The target was a Nop domain-containing protein from the TACK group.

Target sequence: MDLFLSITPVGICMLDERGELIDFSRFPDDPEDAAKRLHSIRSGEIVDELRDLISRWIKNIDTLYLESSSLRDVILGEFPGINTKVAPNMDPFVVLRRKKREIMSIISGKEKEELRNLLVDISLSLARMQIKKELSRKDLLVMKAVDYLDHLNKSLNILMPAVREWFSIYMPELDSIVEDHELFVRAAMAIAGDGGKDDLLRAGLPDEVVSRLSEAMKKTLGIGVKGEIRDVISVLNELFETRERVERYIEGLMREIAPNLSDVAGPLLGARLITMAGGLDKLAQLPASTIQILGAHKAIFLHMTKGTKPPKHGILFQAKEVRSAPKKLRGKIARLLATKISIAARVDAYGSDRSIGKKLREEIDERLAKLRGG

Starting binder sequence: SLEEILDRIESFSEEELDQVVYDHASLEFLEVVQRRIERRERSGDNSYSGITVYEKLKFIDYALRNYLSFQ

Predicted complex (target, then binder):
């Protein structure tokens, strides 16, 4: 017999050459389980309902007609001897499309509003799976943005000593007054534009720094910042602004994919942890002891090869709680953070609760208070 | 009404009939989803409050496309 097989959200149907329903396999009544069946078939996996239906008819199949090549590939993976043909516009499939609600009503045993509500439930469950897959792609965007940010920071740290020396030909006082590279460039921009005290304040310099710079500007030779150094300062200012935009981009992505991790570690440190682990799901699989020492691979290599002490912390040193702590407590604090980070990462990767991160952060703060003063 | 739609449908091409089916399915989906949102809000369930408008629209768009593909 020539038979026609089609997938519906409520089950799999077998049609004859006239388009009449001759057999079917029903998906589970639970919309999530039905959506999982659809998702599995779309992902190239055979499901029991499909296997069982074909097995009942295998001795009677001369040609099995299908609507898509992806479905053919799924079927041929399990039944390589079946003669299949992809022909989505043959009459039995056209008849099916015109009678689809009736066929689904027969398969599901539901009618009218009850069938409609089931189809909506299945559509929503499938959409949740699609969104989770898309959010997994967004952790890749986080990792790429973190890589860019790290290279940008390294490049700025290489360039700034040279630029400070160059600008010092025109006004040496700026280098001694402003240690922060970004504030240096902002101040240099204002000075190069013949700006005064108000322009320095608008650049974001603290009042004390502005006062010191204003006094220094009165006593300098005032030859004017001109030529190539002005253009170099302008480009560096754009790079610092780009750094801020990339940081905001990372923060936005982290709010979407890892809100609990962001609450526990902060969004930028959380993003670095994801990057070092190779993805949010990878971070969620790591034990807390591994998270504690992420980014310390050079020290781990020395420990493994030369027997030196194992590292107590890695990237978690960027956390203020670890950095500002007495040296003897840093290991304890890094372990505390790593434990809560591990929980937050698992909930973000595998759960749907977006609110436990604040609670975990409170637990961290309570434990930190005990460590400092008892 | 359905009778008015059926009277007009007799003069439609296959493409026009497909468009009418898709338009009706879209309305069905949105009506059901709207009633569910209203039901949750009446029960005090604001689980969507922490999600951006963009995320809500994207979820609904995927779900609508799934529902339409079921037709």
């Amino acid at each position: 017999m020539d038979l026609f097989l089609s997938i519906t959200p409520v089950g799999i149907c077998m049609l004859d050459e006239r388009g009449e329903l001759i057999d079917f396999s029903r998906f589970p009544d639970d919309p999530e389980d039905a959506a999982k069946r659809l998702h599995s078939i779309r992902s190239g996996e055979i499901v029991d309902e499909l296997r069982d239906l074909i097995s009942r008819w295998i001795k009677n199949i001369d040609t099995l007609y299908l609507e898509s090549s992806s479905l053919r590939d799924v079927i041929l993976g399990e039944f390589p001897g079946i003669n299949t043909k992809v022909a989505p516009n043959m009459d039995p499939f056209v008849v099916l499309r015109r009678k689809k609600r009736e066929i689904m009503s027969i398969i599901s045993g539901k009618e009218k509003e009850e069938l409609r509500n089931l189809l909506v439930d299945i559509s929503l469950s499938l959409a949740r799976m699609q969104i989770k897959k898309e959010l997994s792609r967004k952790d890749l965007l986080v990792m790429k943005a973190v890589d860019y940010l790290d290279h940008l920071n390294k490049s700025l740290n290489i360039l700034m000593p040279a630029v400070r020396e160059w600008f010092s030909i025109y006004m040496p006082e700026l280098d001694s007054i402003v240690e922060d590279h970004e504030l240096f460039v902002r101040a240099a921009m204002a000075i190069a534009g013949d700006g005064g005290k108000d322009d320095l304040l608008r650049a974001g310099l603290p009042d004390e720094v502005v006062s010191r710079l204003s006094e220094a500007m009165k006593k300098t030779l005032g030859i004017g910042v001109k030529g190539e150094i002005r253009d170099v300062i302008s480009v560096l200012n754009e790079l610092f602004e780009t750094r801020e935009r990339v940081e905001r981009y990372i923060e936005g992505l982290m709010r979407e994919i890892a809100p609990n991790l962001s609450d526990v570690a902060g969004p930028l440190l959380g993003a670095r942890l994801i990057t070092m682990a190779g993805g949010l799901d990878k971070l969620a699989q790591l034990p807390a002891s591994t998270i504690q020492i992420l980014g310390a691979h050079k020290a781990i290599f020395l420990h493994m090869t030369k027997g030196t002490k194992p590292p107590k912390h890695g990237i978690l040193f960027q956390a203020k709680e670890v950095r500002s702590a007495p040296k003897k407590l840093r290991g304890k604090i890094a372990r505390l953070l790593a434990t809560k980070i591990s929980i937050a990462a698992r909930v973000d990767a595998y759960g749907s609760d977006r609110s436990i991160g604040k609670k975990l952060r409170e637990e961290i703060d309570e434990r930190l208070a005990k460590l400092r003063g008892g | 009404s359905l009778e008015e739609i059926l009277d007009r449908i007799e003069s439609f091409s296959e493409e026009e009939l497909d468009q009418v089916v898709y338009d009706h399915a879209s309305l069905e989906f949105l009506e059901v989803v709207q009633r569910r949102i209203e039901r949750r809000e009446r029960s005090g369930d604001n689980s969507y409050s922490g999600i951006t408008v963009y995320e809500k629209l994207k979820f609904i768009d995927y779900a609508l496309r799934n529902y339409l593909s079921f037709q």

All structures and binding effects described here, however plausible, were predicted rather than measured.

The first change, R36I, was predicted to diminish binding sharply. In the starting design, R36 on binder helix 3 formed a salt bridge with target D121, whereas the variant could not be placed reliably on the target. Isoleucine cannot pair with a carboxylate, so the starting pose may have depended on that charge pair. The starting design remained the template.

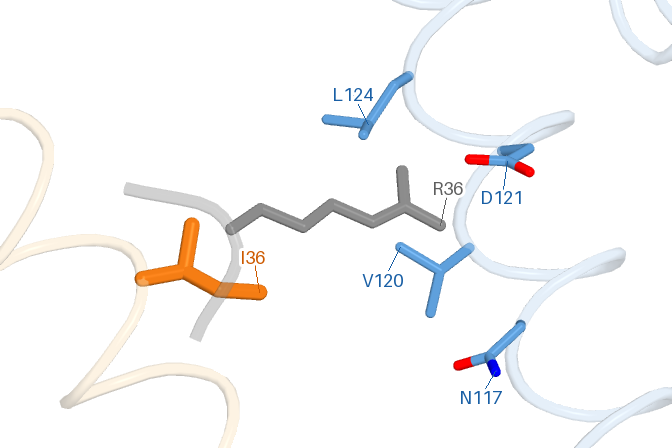
R36I laid onto the template's pose, with the old side chain in gray, the new one in orange and target N117, V120, D121 and L124 in blue. These views use one predicted model apiece and draw its polar contacts as dashes; some don't hold up in repeat predictions, and the text doesn't count them.

A25P was predicted to diminish binding and was dropped. Neither alanine nor proline at this binder loop position held a steady contact with the target, although binder F59 gained packing against target I131. The contacts did not explain the loss; proline may have restricted the loop's backbone.

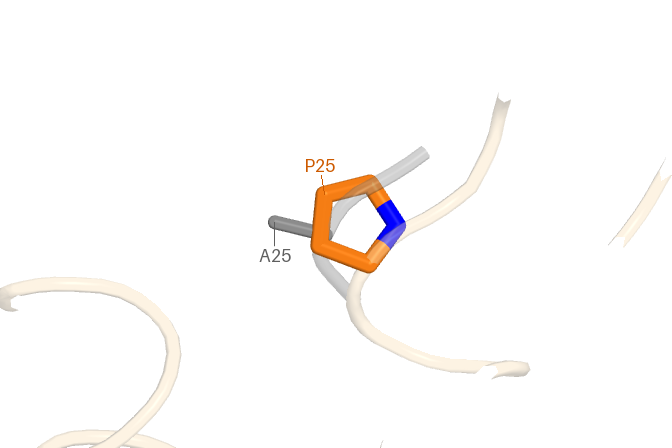
A25P, with no target residue near enough to be drawn.

V20I+F59Y+Q71L diminished predicted binding, and the template was kept. Binder position 20, on helix 2, had no stable contact before or after. On helix 4, Y59 retained the phenylalanine's packing against target L124, A127 and R128, reached I131, and hydrogen-bonded to R128 and the L124 backbone. At the binder's C-terminus, L71 rested against target R101 where glutamine had made a hydrogen bond, and binder Y67 also lost its bond to R101. No single change could be blamed.

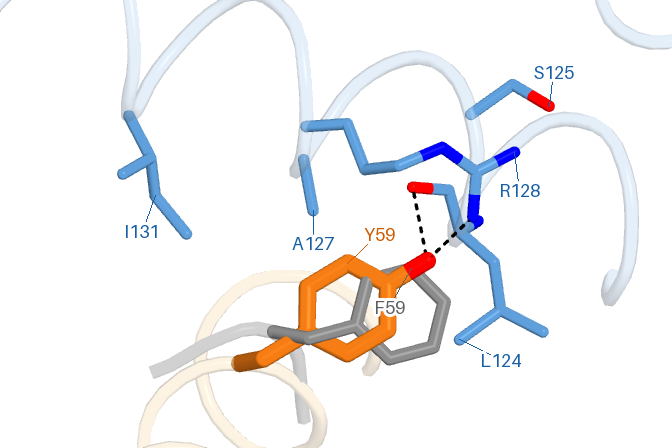
F59Y near target L124, A127, R128 and I131, with the old binder laid onto the new pose.

N66L was predicted to boost binding greatly and became the template. On binder helix 4, asparagine had lain against target S123 and L126, hydrogen-bonding to Q130 and the S123 backbone. Leucine gave up those bonds and packed against S123, L126 and A127, suggesting that this patch preferred a nonpolar partner. The pose also shifted. Binder helix 2 brought D18 and V21 against target L124 and paired D18 with target R128, while on helix 3, E28 left target R101 and R116, and F29 left target V120.

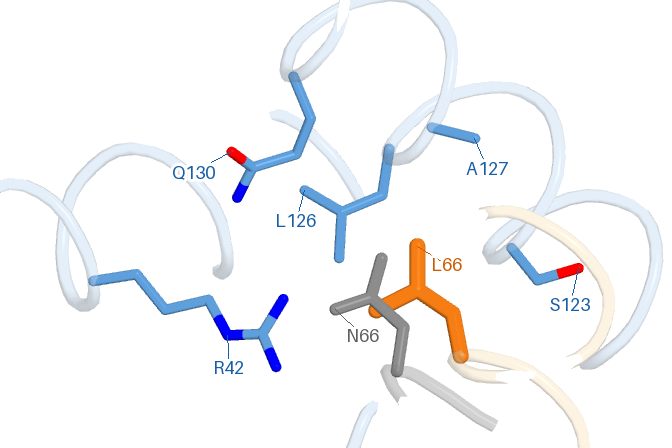
N66L among target R42, S123, L126, A127 and Q130.

Y22R+K56N+F59Y left predicted binding about the same and was not adopted. On binder helix 2, R22 exchanged the tyrosine's contacts with target N117 for packing against L124 and a salt bridge with D121. Binder Y59 hydrogen-bonded to target R128 instead of packing against it, and position 56 made no lasting contact either way. The new interactions may simply have offset those surrendered.

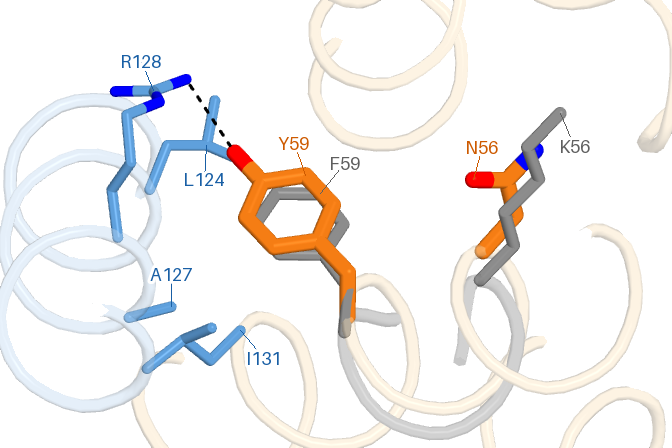
F59Y and K56N, shown with target L124, A127, R128 and I131.

For Y48N+F59D+S69V, the prediction was greatly diminished binding, so the template stood. No dependable pose emerged. In the template's helix 4, Y48 had contacted target R255, P259, D263 and K358, F59 had covered target L124, A127, R128 and I131, and S69 had shared a backbone hydrogen bond with target K100. Putting aspartate on the largely nonpolar surface beneath F59 was a plausible cause, though it was not tested alone.

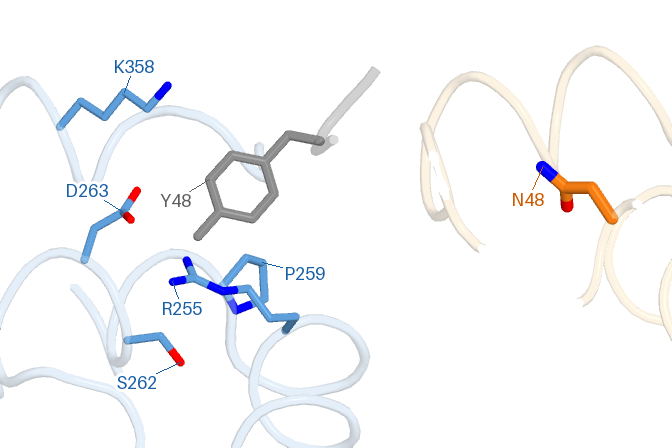
Y48N laid onto the template's pose, near target R255, P259, D263 and K358.

D18A+L66M+F70I was predicted to make little difference to binding and was set aside. Binder A18 still touched target L124 but lost the salt bridge with R128. Binder M66 kept the leucine's partners and extended to target Q130, while the smaller I70 held target P9 and L119 but no longer reached I122 or S123. Positions 66 and 70 seemed to tolerate other hydrophobic residues, although gains and losses could have cancelled.

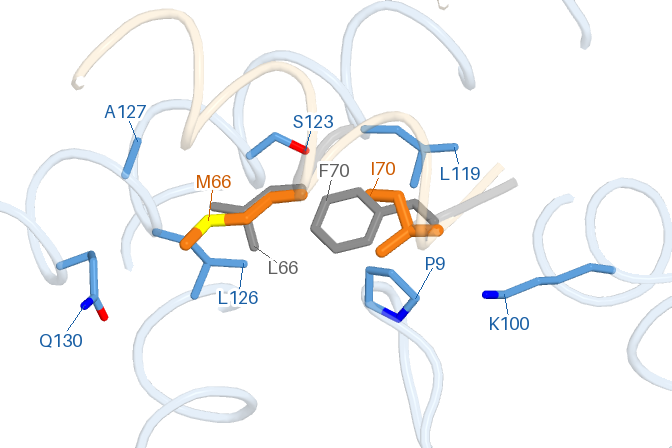
F70I and L66M with target P9, L119, S123, L126, A127 and Q130.

With F70Q, predicted binding diminished steeply, and the change was rejected. Near the end of binder helix 4, F70 had nestled against target P9, L119, I122 and S123; the glutamine variant had no trustworthy placement. Since isoleucine had been tolerated in the preceding variant, a polar amide in this hydrophobic site was a likelier problem than loss of the ring itself.

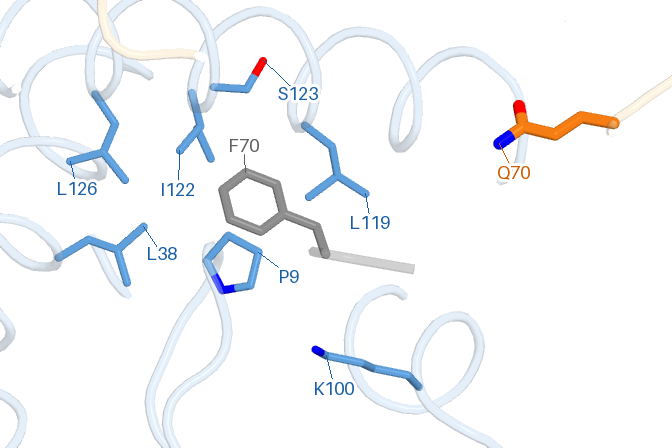
F70Q laid onto the template's pose, among target P9, L38, L119, I122 and S123.

T52Q+Y62R+Q71L was predicted to boost binding, and all three changes joined N66L in the template. On binder helix 4, Y62 had packed only against target A127. Arginine kept that contact, packed against and hydrogen-bonded to Q130, and formed a salt bridge with E134. Binder L71 traded a hydrogen bond with target R101 for packing, and position 52 only grazed target R354 before and after. Elsewhere, binder Y48 left target P259 and settled against R354 and S355, while binder E55 gained packing against R354. The new charge pair was an attractive explanation, but its share was not isolated.

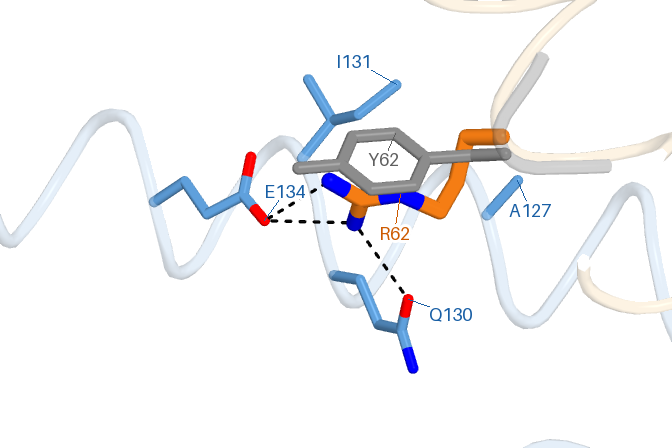
Y62R beside target A127, Q130, I131 and E134.

Predicted binding was essentially unchanged by Y22R+A25G+F59Y, which was not carried forward. Binder R22 again swapped target N117 for L124 and a salt bridge with D121. In the loop, G25 made a backbone hydrogen bond with target R116, which alanine had only brushed, and binder Y59 added a hydrogen bond to target R128. These extra polar contacts may have done little more than repay the cost of displacing water.

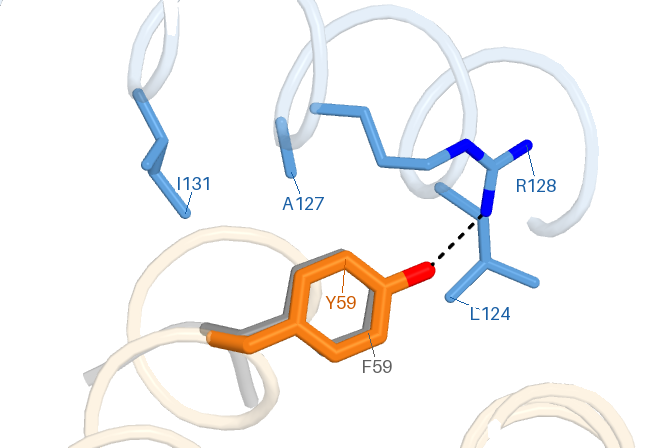
F59Y against target L124, A127, R128 and I131.

V21E was predicted to diminish binding severely and was discarded. Valine on binder helix 2 had sat against target L124, whereas glutamate found no steady partner. The pose shifted: binder D18 lost target L124 and R128, and binder Y22 lost its backbone bond with target R116, while E28, F29 and V32 on helix 3 returned to target R116 and V120. A charge facing leucine probably dislodged helix 2.

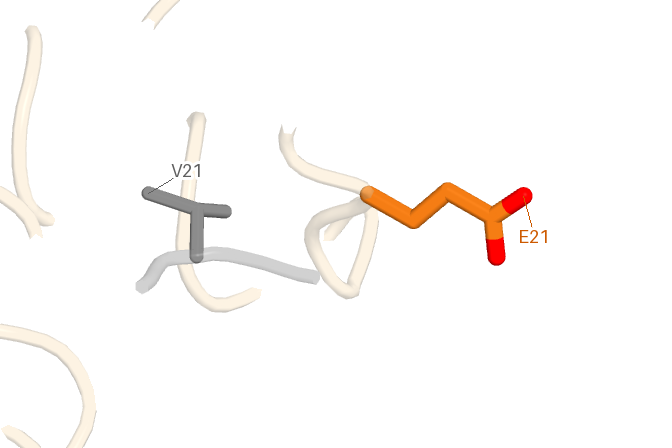
V21E, with the old binder laid onto the new pose and no target residue close enough to be drawn.

R62N diminished predicted binding, so the template kept arginine. Asparagine still touched target A127 and hydrogen-bonded to Q130, but the salt bridge with E134 disappeared, as did the packing of binder positions 62 and 66 against Q130. This single change suggested that arginine's length and charge mattered beyond its hydrogen bond.

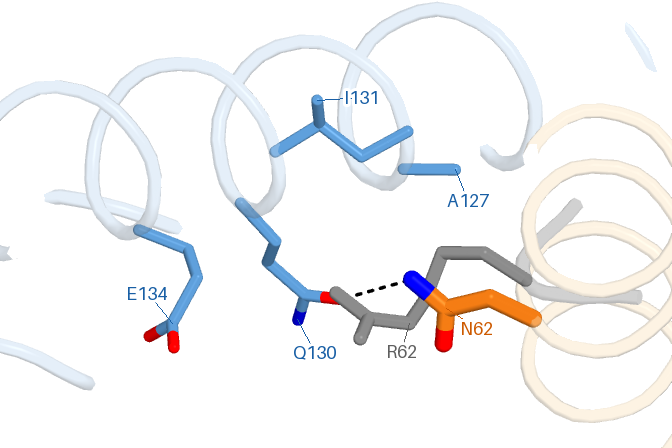
R62N with target A127, Q130, I131 and E134.

Y48E+I51L+F70M had no appreciable predicted effect on binding, and the template was retained. Binder E48 replaced the tyrosine's packing against target R354 and S355 with a salt bridge to K358, and binder L51 met target R255 as isoleucine had. Binder M70 kept target P9, L119, I122 and S123 but lost L38 and the backbone bond with K100, while binder L71 came away from target R101. Again, a nonpolar substitute appeared acceptable at position 70.

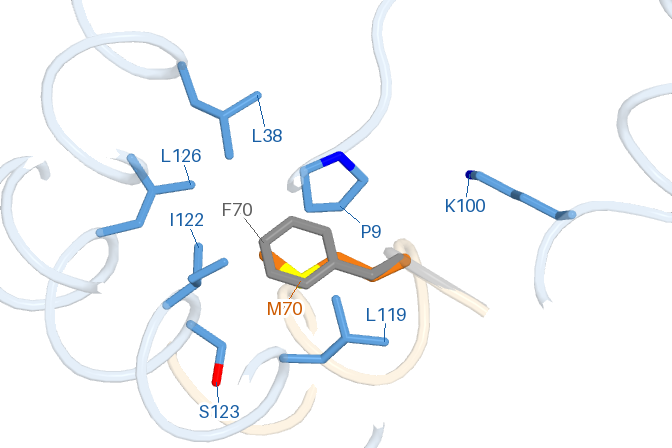
F70M among target P9, L38, K100, L119, I122 and S123.

Y22I+A25E+R62W was predicted to diminish binding greatly and was not kept. In a shifted pose, binder I22 lost the tyrosine's contacts with target R116, N117 and V120, and E25 in the binder loop held no partner. Binder W62 lay against target Q130 without arginine's hydrogen bond or its salt bridge to E134, and binder Y48 left target R354 and S355. Weakening helices 2 and 4 together may have caused the large loss, but the changes could not be separated.

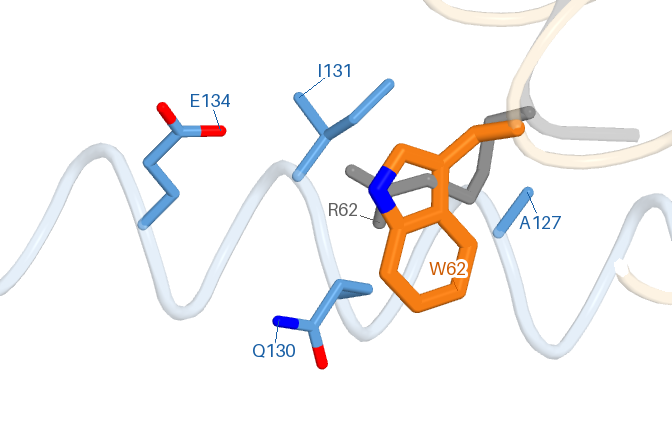
R62W near target A127, Q130, I131 and E134.

The best design overall carried T52Q+Y62R+N66L+Q71L. Together these changes were predicted to boost binding greatly over the start, and the interface was modelled with confidence.

Final binder sequence: SLEEILDRIESFSEEELDQVVYDHASLEFLEVVQRRIERRERSGDNSYSGIQVYEKLKFIDRALRLYLSFL

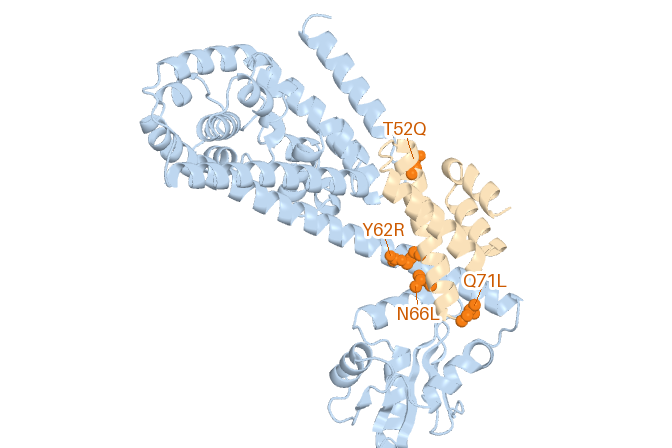
The whole final complex, with the target in pale blue, the binder in pale orange and the T52Q, Y62R, N66L and Q71L side chains as orange spheres.

The predictions favored a binder that laid helices 2 and 4 along the target helix spanning R116 to E134, with a hydrophobic center. Leucine at binder position 66, against target S123, L126 and A127, gave the clearest gain. Binder position 59 suited an aromatic ring over target L124, A127 and I131, position 21 suited valine against target L124, and position 70 called for a sizeable nonpolar residue beside target P9 and L119. Methionine at 66 and isoleucine or methionine at 70 were tolerated within combined variants.

Around that center, the predictions favored a long, positive side chain at binder position 62 to reach target Q130 and E134, and accepted tyrosine or arginine at 22 against target V120. Additional polar contacts did not reliably help. The changes to avoid were glutamate at 21, glutamine at 70, asparagine at 62, proline at 25, isoleucine in place of R36 in the starting pose and, less certainly, aspartate at 59.